Q: An arginine on a strand of cytidine deaminase from Methanospirillum lacunae stands out at this site, beside a patch of hydrophobic side chains. A nanobody is the binder.

The target sequence is MPDQVSIEAQNNSYCPYSHFKVGAALLTANGAVFTGANVENVIYGSSVTAAEVAVYKAVSEGEQTFSAIAVMSSGGDFAYPCGSDRQKISEFGLDTRVVVSNGSEMKVTTIRDLLPNSFGPTDLA

The starting nanobody is QVQLVESGGGLVRPGGSLRLSCAASGSISGLLSEGWYRQAPGKQRELVARIFIDGTTNYADSVKGRFTISRDNAKNAVYLQMNSLKPEDTAVYYCNALLVGRPLRLYWGQGTQVTVSS

The two are predicted to dock like this:
Amino acid sequence: MPDQVSIEAQNNSYCPYSHFKVGAALLTANGAVFTGANVENVIYGSSVTAAEVAVYKAVSEGEQTFSAIAVMSSGGDFAYPCGSDRQKISEFGLDTRVVVSNGSEMKVTTIRDLLPNSFGPTDLA
Amino acid sequence: QVQLVESGGGLVRPGGSLRLSCAASGSISGLLSEGWYRQAPGKQRELVARIFIDGTTNYADSVKGRFTISRDNAKNAVYLQMNSLKPEDTAVYYCNALLVGRPLRLYWGQGTQVTVSS
Repeated sequence: MPDQVSIEAQNNSYCPYSHFKVGAALLTANGAVFTGANVENVIYGSSVTAAEVAVYKAVSEGEQTFSAIAVMSSGGDFAYPCGSDRQKISEFGLDTRVVVSNGSEMKVTTIRDLLPNSFGPTDLA
Repeated sequence: QVQLVESGGGLVRPGGSLRLSCAASGSISGLLSEGWYRQAPGKQRELVARIFIDGTTNYADSVKGRFTISRDNAKNAVYLQMNSLKPEDTAVYYCNALLVGRPLRLYWGQGTQVTVSS
């Protein structure tokens, strides 16, 4: 068993339009790690985010309880999950940690903090 | 780099207690979580307990109420207090640490044997 495992999921990104590589690592309650990278489409509504890929991989493998999702970017800016991703992650719990890193700095919050009460029935679930 | 060194394993009778320690050396910048996993012969490694930097914890269902994970930030050490030990707790216990950065890094210790036998 290796004494160190390095994960750079963003390197598997398909981002020919934005050139912005994003990776995600989803840590489940059972201790598994699922990775994802963004996959862009020329029609942006058909693009999928790194976080979506990681969540979908975990769920398709039977893991539905999440402890944390880390989002990594290739640039100097943090890549927070978008509102749609926050909603998708929230389906499996509001206490899931969201960890964002630009490669040198880390910030930690929760889905609960990123998806606060607002107008609309989905914001009160 | 980070090195993790476990200690506290051993042989104990059913119903007994052990306390595992995991000391980290090196820079822990970006530390998100630390945990204990175990692997019995012929079985897959499984999460036993995890503690996040915000102090919250997760436990495997099989150890809830019996095991407690804690962290001493001053010593860069994480502990697993194991009470009411059962033969099925017999395994090699591994400490790990997850550091967020580029790359995201998952470090493992060498393991310490815990044997619960009458």

How do they meet?

A: Every structure and binding outcome here is computed, not measured. Numbering runs sequentially along each chain. The target's R97 meets F52, D54 and T56 of the binder's CDR2. CDR3 pairs backbone to backbone with the target's D3, V5 and I7, and covers its M72 and V99. Each variant is compared with the parent sequence, the best design so far.

Q: Do the binder substitutions P103R and L106I leave affinity intact?

A: Predicted affinity actually increases, and both are carried forward. P103 lies against the target's S6 and E8, whereas arginine forms a salt bridge with E8. I106 keeps the backbone hydrogen bond to the target's V5 and adds side-chain contact. Neighboring CDR3 residues gain contacts too, while the binder's R50 loses hydrogen bonds. Either substitution could be responsible.

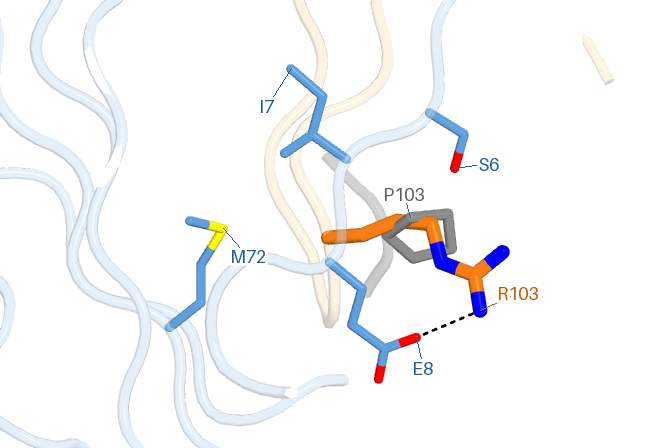
P103R near the target's S6, I7 and E8, with the old side chain gray, the new one orange and target residues blue. These views use one predicted model apiece and draw its polar contacts as dashes; the text goes by what most predictions agree on, which may be fewer bonds.

Q: Would you keep the variant with R50N, V100H and Y107L, or drop it?

A: Drop it; predicted binding suffers badly, with no reliable placement on the target. In the parent sequence, R50 touches the target's L27, Y107 its Q4, and V100 its A70, M72 and V99. Polar histidine may suit that greasy patch poorly, but it isn't tested alone.

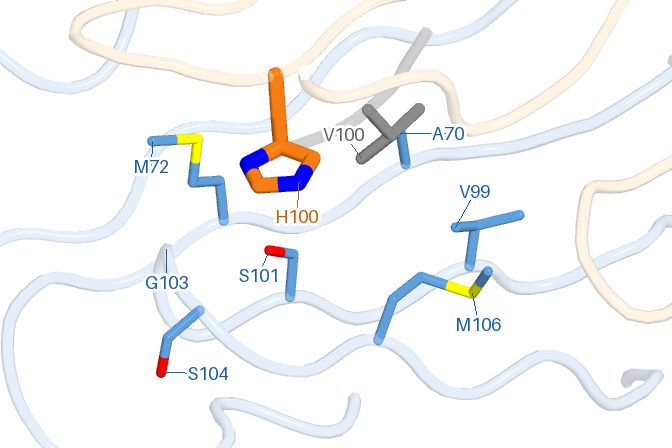
V100H among the target's A70, M72, V99 and M106.

Q: Say what I53V with N58F does to the interaction.

A: It loosens the modelled interaction. Either residue at binder position 53 only grazes the target. Phenylalanine at 58 trades a hydrogen bond to the target's S67 for contact with its A29, and that lost bond is the likelier cost.

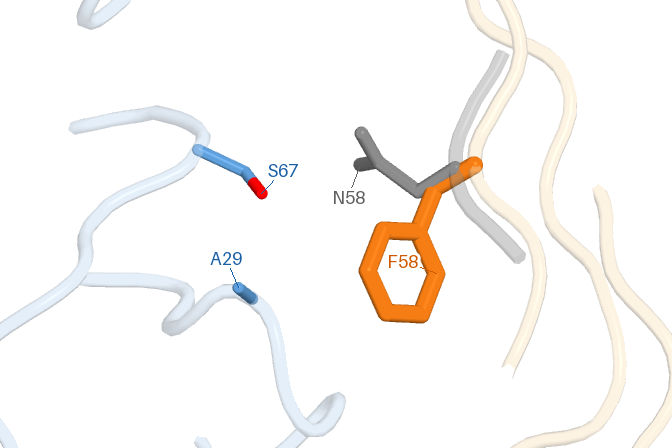
N58F beside the target's A29 and S67.

Q: Does the binder bind better with N58K alone?

A: No, worse in the prediction. The bond to the target's S67 disappears, and lysine finds no lasting partner. Its positive charge may also be unwelcome near the target's R97.

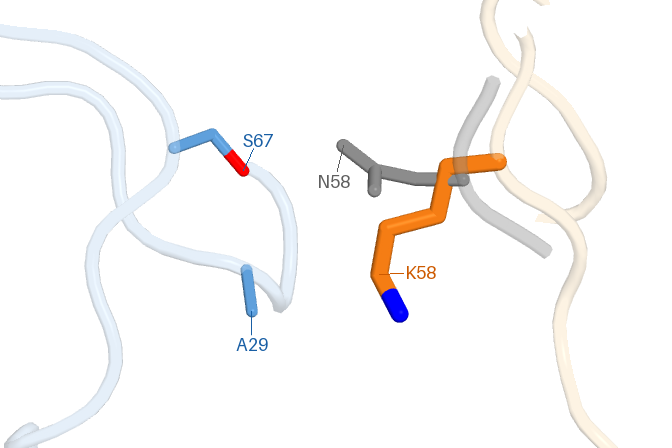
N58K beside the target's A29 and S67.

Q: Do L99A, R103S and L104Y leave affinity intact?

A: Yes, predicted affinity is about the same, so the parent sequence stays. Binder position 99 has no stable contact either way. S103 gives up the salt bridge to the target's E8 but hydrogen-bonds to its S6. Y104 keeps the backbone bond to the target's I7 and extends side-chain contact from A25 to I7, V33 and M72. Gains and losses may cancel.

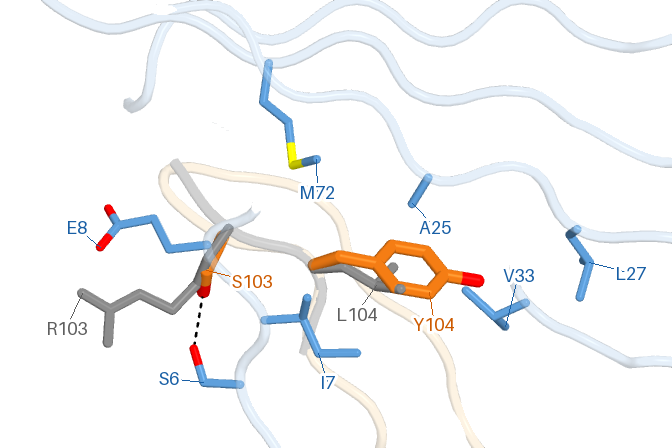
L104Y and R103S near the target's S6, I7, E8, A25 and V33.

Q: Would you keep F52R with L104M?

A: Drop it; predicted binding falls steeply, and the model cannot settle on a complex. F52 normally rests against the target's L27, S67 and R97, so arginine there would bring like charges together. That seems more disruptive than methionine replacing the leucine beside the target's A25, though the two aren't separated.

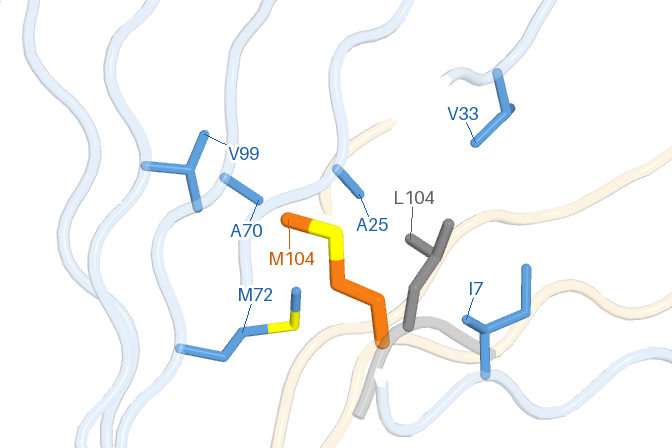
L104M near the target's I7, A25 and V33, with the variant overlaid on the earlier design's pose.

Q: Say what L32D with R50F does.

A: It greatly loosens the predicted interaction, leaving no trustworthy pose. In the parent sequence, L32 contacts the target's V99 and R50 its L27. A charged aspartate against valine is a plausible problem, but the phenylalanine may contribute.

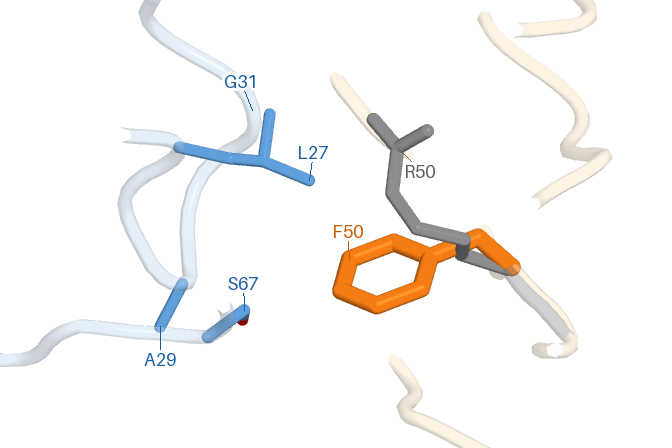
R50F near the target's L27, A29, G31 and S67, with the variant superimposed on the earlier pose.

Q: Is binding better with L98D, R103L and L104G?

A: No, it is predicted to be far worse, and the placement becomes uncertain. The variant puts a charge where L98 meets the target's L27, removes the salt bridge to its E8, and strips away the side chain beside its A25. Those losses could compound.

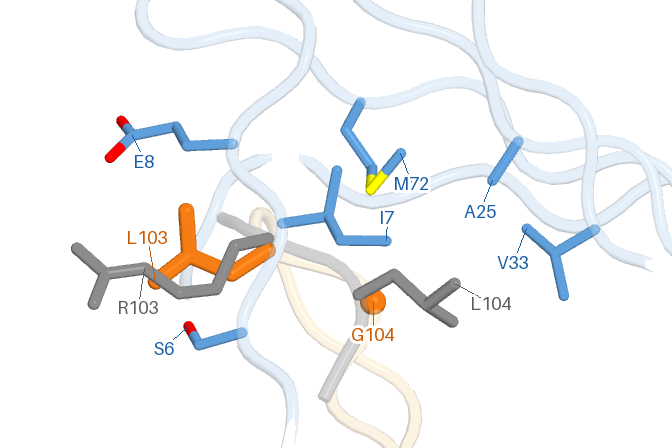
L104G and R103L near the target's I7, E8 and A25, with the variant overlaid on the earlier pose.

Q: Does E34M leave affinity intact?

A: Computed affinity rises, and this becomes the parent sequence. Neither residue at this CDR1 position holds a contact with the target. The binder's R102 gains a salt bridge to the target's E8, so the effect may be indirect; the contacts don't show how.

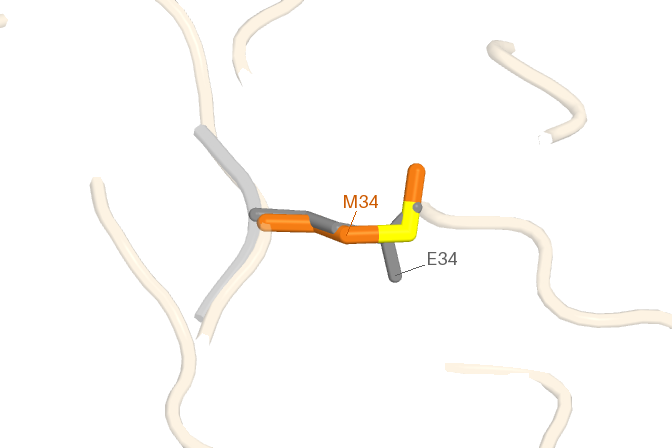
E34M, with no target residue close enough to be drawn.

Q: Keep or drop G30I with N58Y?

A: Drop it; modelled binding suffers severely, and no dependable complex emerges. G30 only brushes the target's M106, while N58 bonds to its S67. Isoleucine could strain CDR1, and tyrosine may forfeit that bond, as phenylalanine does.

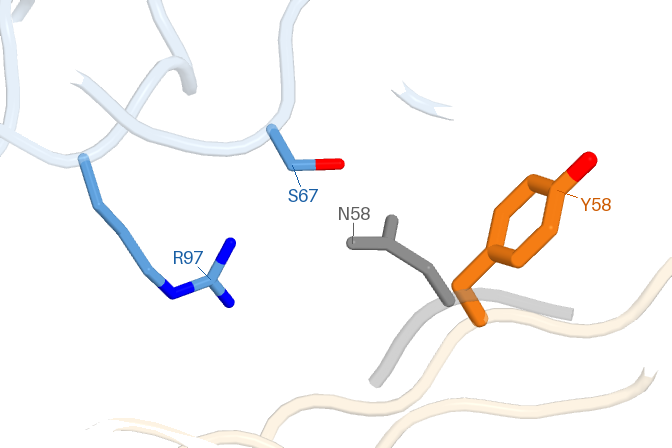
N58Y beside the target's S67 and R97.

Q: Say what R50T, N58E and L98Q do together.

A: They tighten the predicted interaction, and all three enter the parent sequence. E58 preserves the hydrogen bond to the target's S67 and adds a salt bridge to its R97. T50 gives up contact with the target's L27, and Q98, replacing a leucine that has drifted out of steady contact, merely skims it. The binder's F52 also leaves L27, and its Y37 and W108 lose hydrogen bonds. The new charge pair plausibly outweighs this, although E58 isn't isolated.

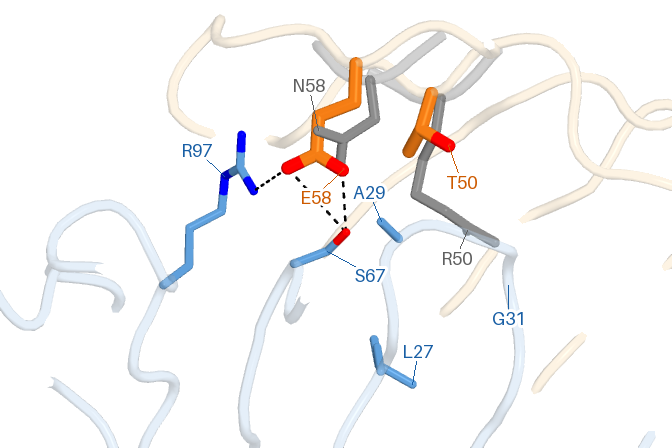
N58E and R50T near the target's L27, S67 and R97.

Q: Does it bind better with F52I, L104S and I106L?

A: No, much worse by prediction, with no convincing bound arrangement. Isoleucine removes the ring lying against the target's R97, and serine replaces a leucine nestled among its I7, A25 and V33. Those are likelier causes than leucine at binder position 106, which bonds to the target's V5 in the starting design just as isoleucine does.

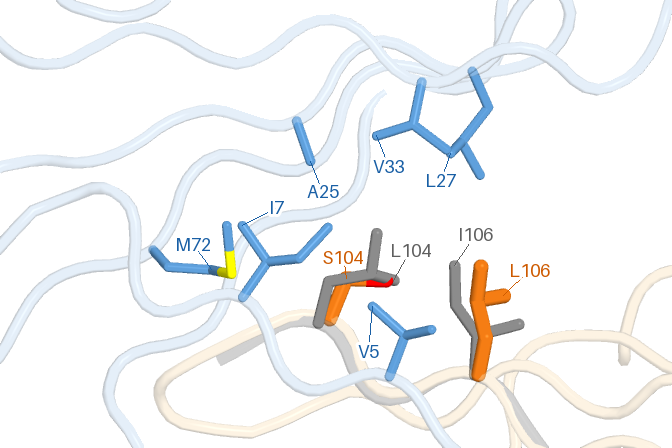
L104S and I106L near the target's V5, I7, A25 and V33, with the variant superimposed on the earlier pose.

Q: Do R103G and R105T leave affinity intact?

A: Expected affinity increases, and both are carried forward. G103 loses the bonds to the target's S6 and E8 and makes only glancing contact. But where R105 hardly reaches the target, T105 touches its Q4 and hydrogen-bonds to its S6. Threonine favors strands, which may help the backbone pairing. The binder's R45 and Y94 also regain contact with the target's M1. The salt bridge from position 103 appears dispensable here.

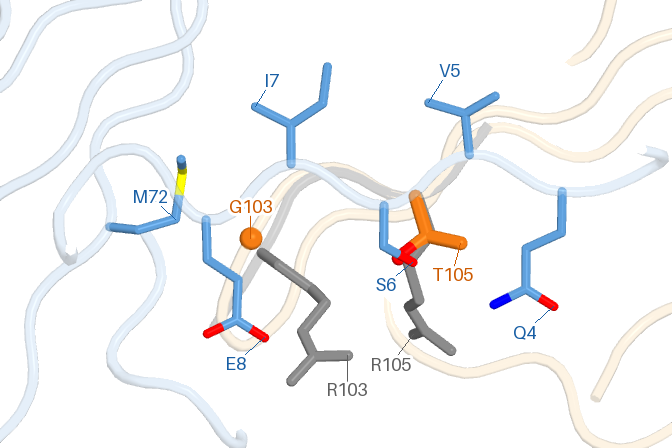
R103G and R105T along the target's Q4, V5, S6, I7 and E8.

Q: Would you keep F52Y with E58L?

A: Drop it; predicted binding suffers. Y52 stays against the target's R97 and adds a hydrogen bond to its S67. L58 touches the target's A29 but loses glutamate's bonds to S67 and R97. That loss is the likelier cause, consistent with the other variants at 58.

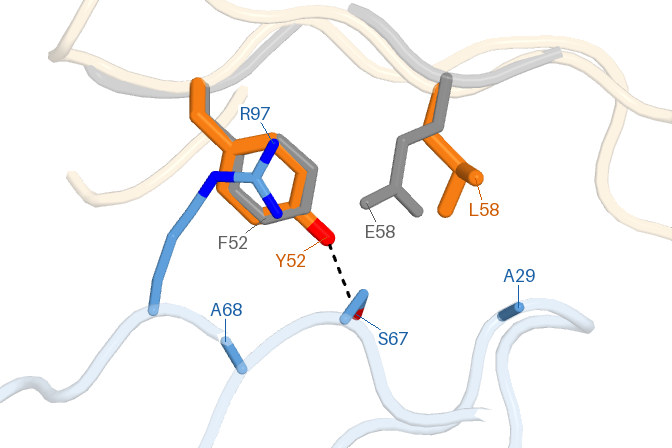
F52Y and E58L near the target's A29, S67 and R97.

Q: Say what G101A does.

A: Nothing notable; the modelled interaction holds, and the parent sequence keeps glycine. The hydrogen bond to the target's S101 comes from the binder's backbone, which alanine supplies equally well.

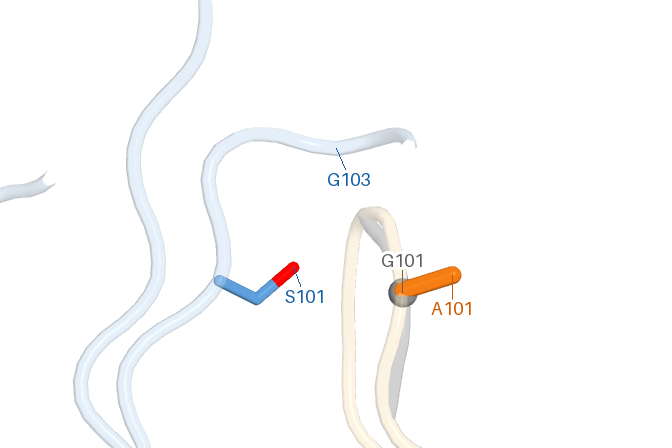
G101A beside the target's S101 and G103.

Q: Which design is best overall?

A: The one carrying E34M, R50T, N58E, L98Q, P103G, R105T and L106I relative to the start. It is predicted to bind far better, with a confidently modelled interface.

Its sequence is QVQLVESGGGLVRPGGSLRLSCAASGSISGLLSMGWYRQAPGKQRELVATIFIDGTTEYADSVKGRFTISRDNAKNAVYLQMNSLKPEDTAVYYCNAQLVGRGLTIYWGQGTQVTVSS

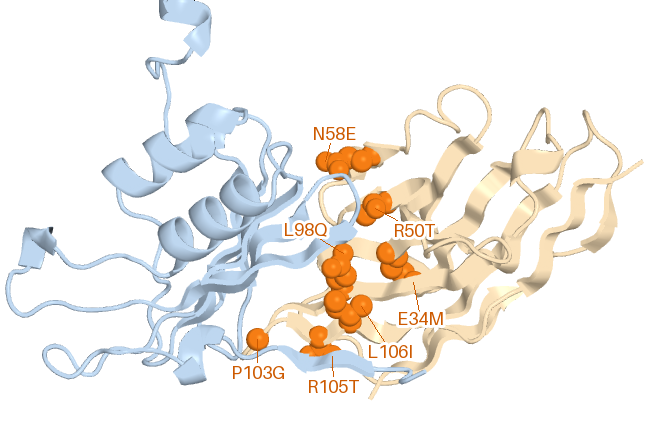
The final complex, with the target pale blue, the binder pale orange and side chains that differ from the start as orange spheres.

Q: What does this target want from a binder?

A: Around the target's R97, the predictions favor an aromatic residue at binder position 52, acidic residues at 54 and 58, and a hydrogen-bonding threonine at 56, with E58 also reaching the target's S67. They favor CDR3 pairing with the target's N-terminal strand through the backbones of 104 and 106, continued by framework W108, with threonine at 105. Hydrophobic side chains at binder positions 32 and 100 cover the target's V99 patch, and leucine or tyrosine at 104 covers its A25 and V33. Methionine is favored over glutamate at 34, for unclear reasons, while 101 accepts glycine or alanine and 103 is fairly permissive.

The predictions argue against lysine or hydrophobic residues at 58. They also suggest avoiding loss of the ring at 52, polar replacements at 32 or 100, and very small residues at 104, though apart from N58K these warnings rest on combined substitutions.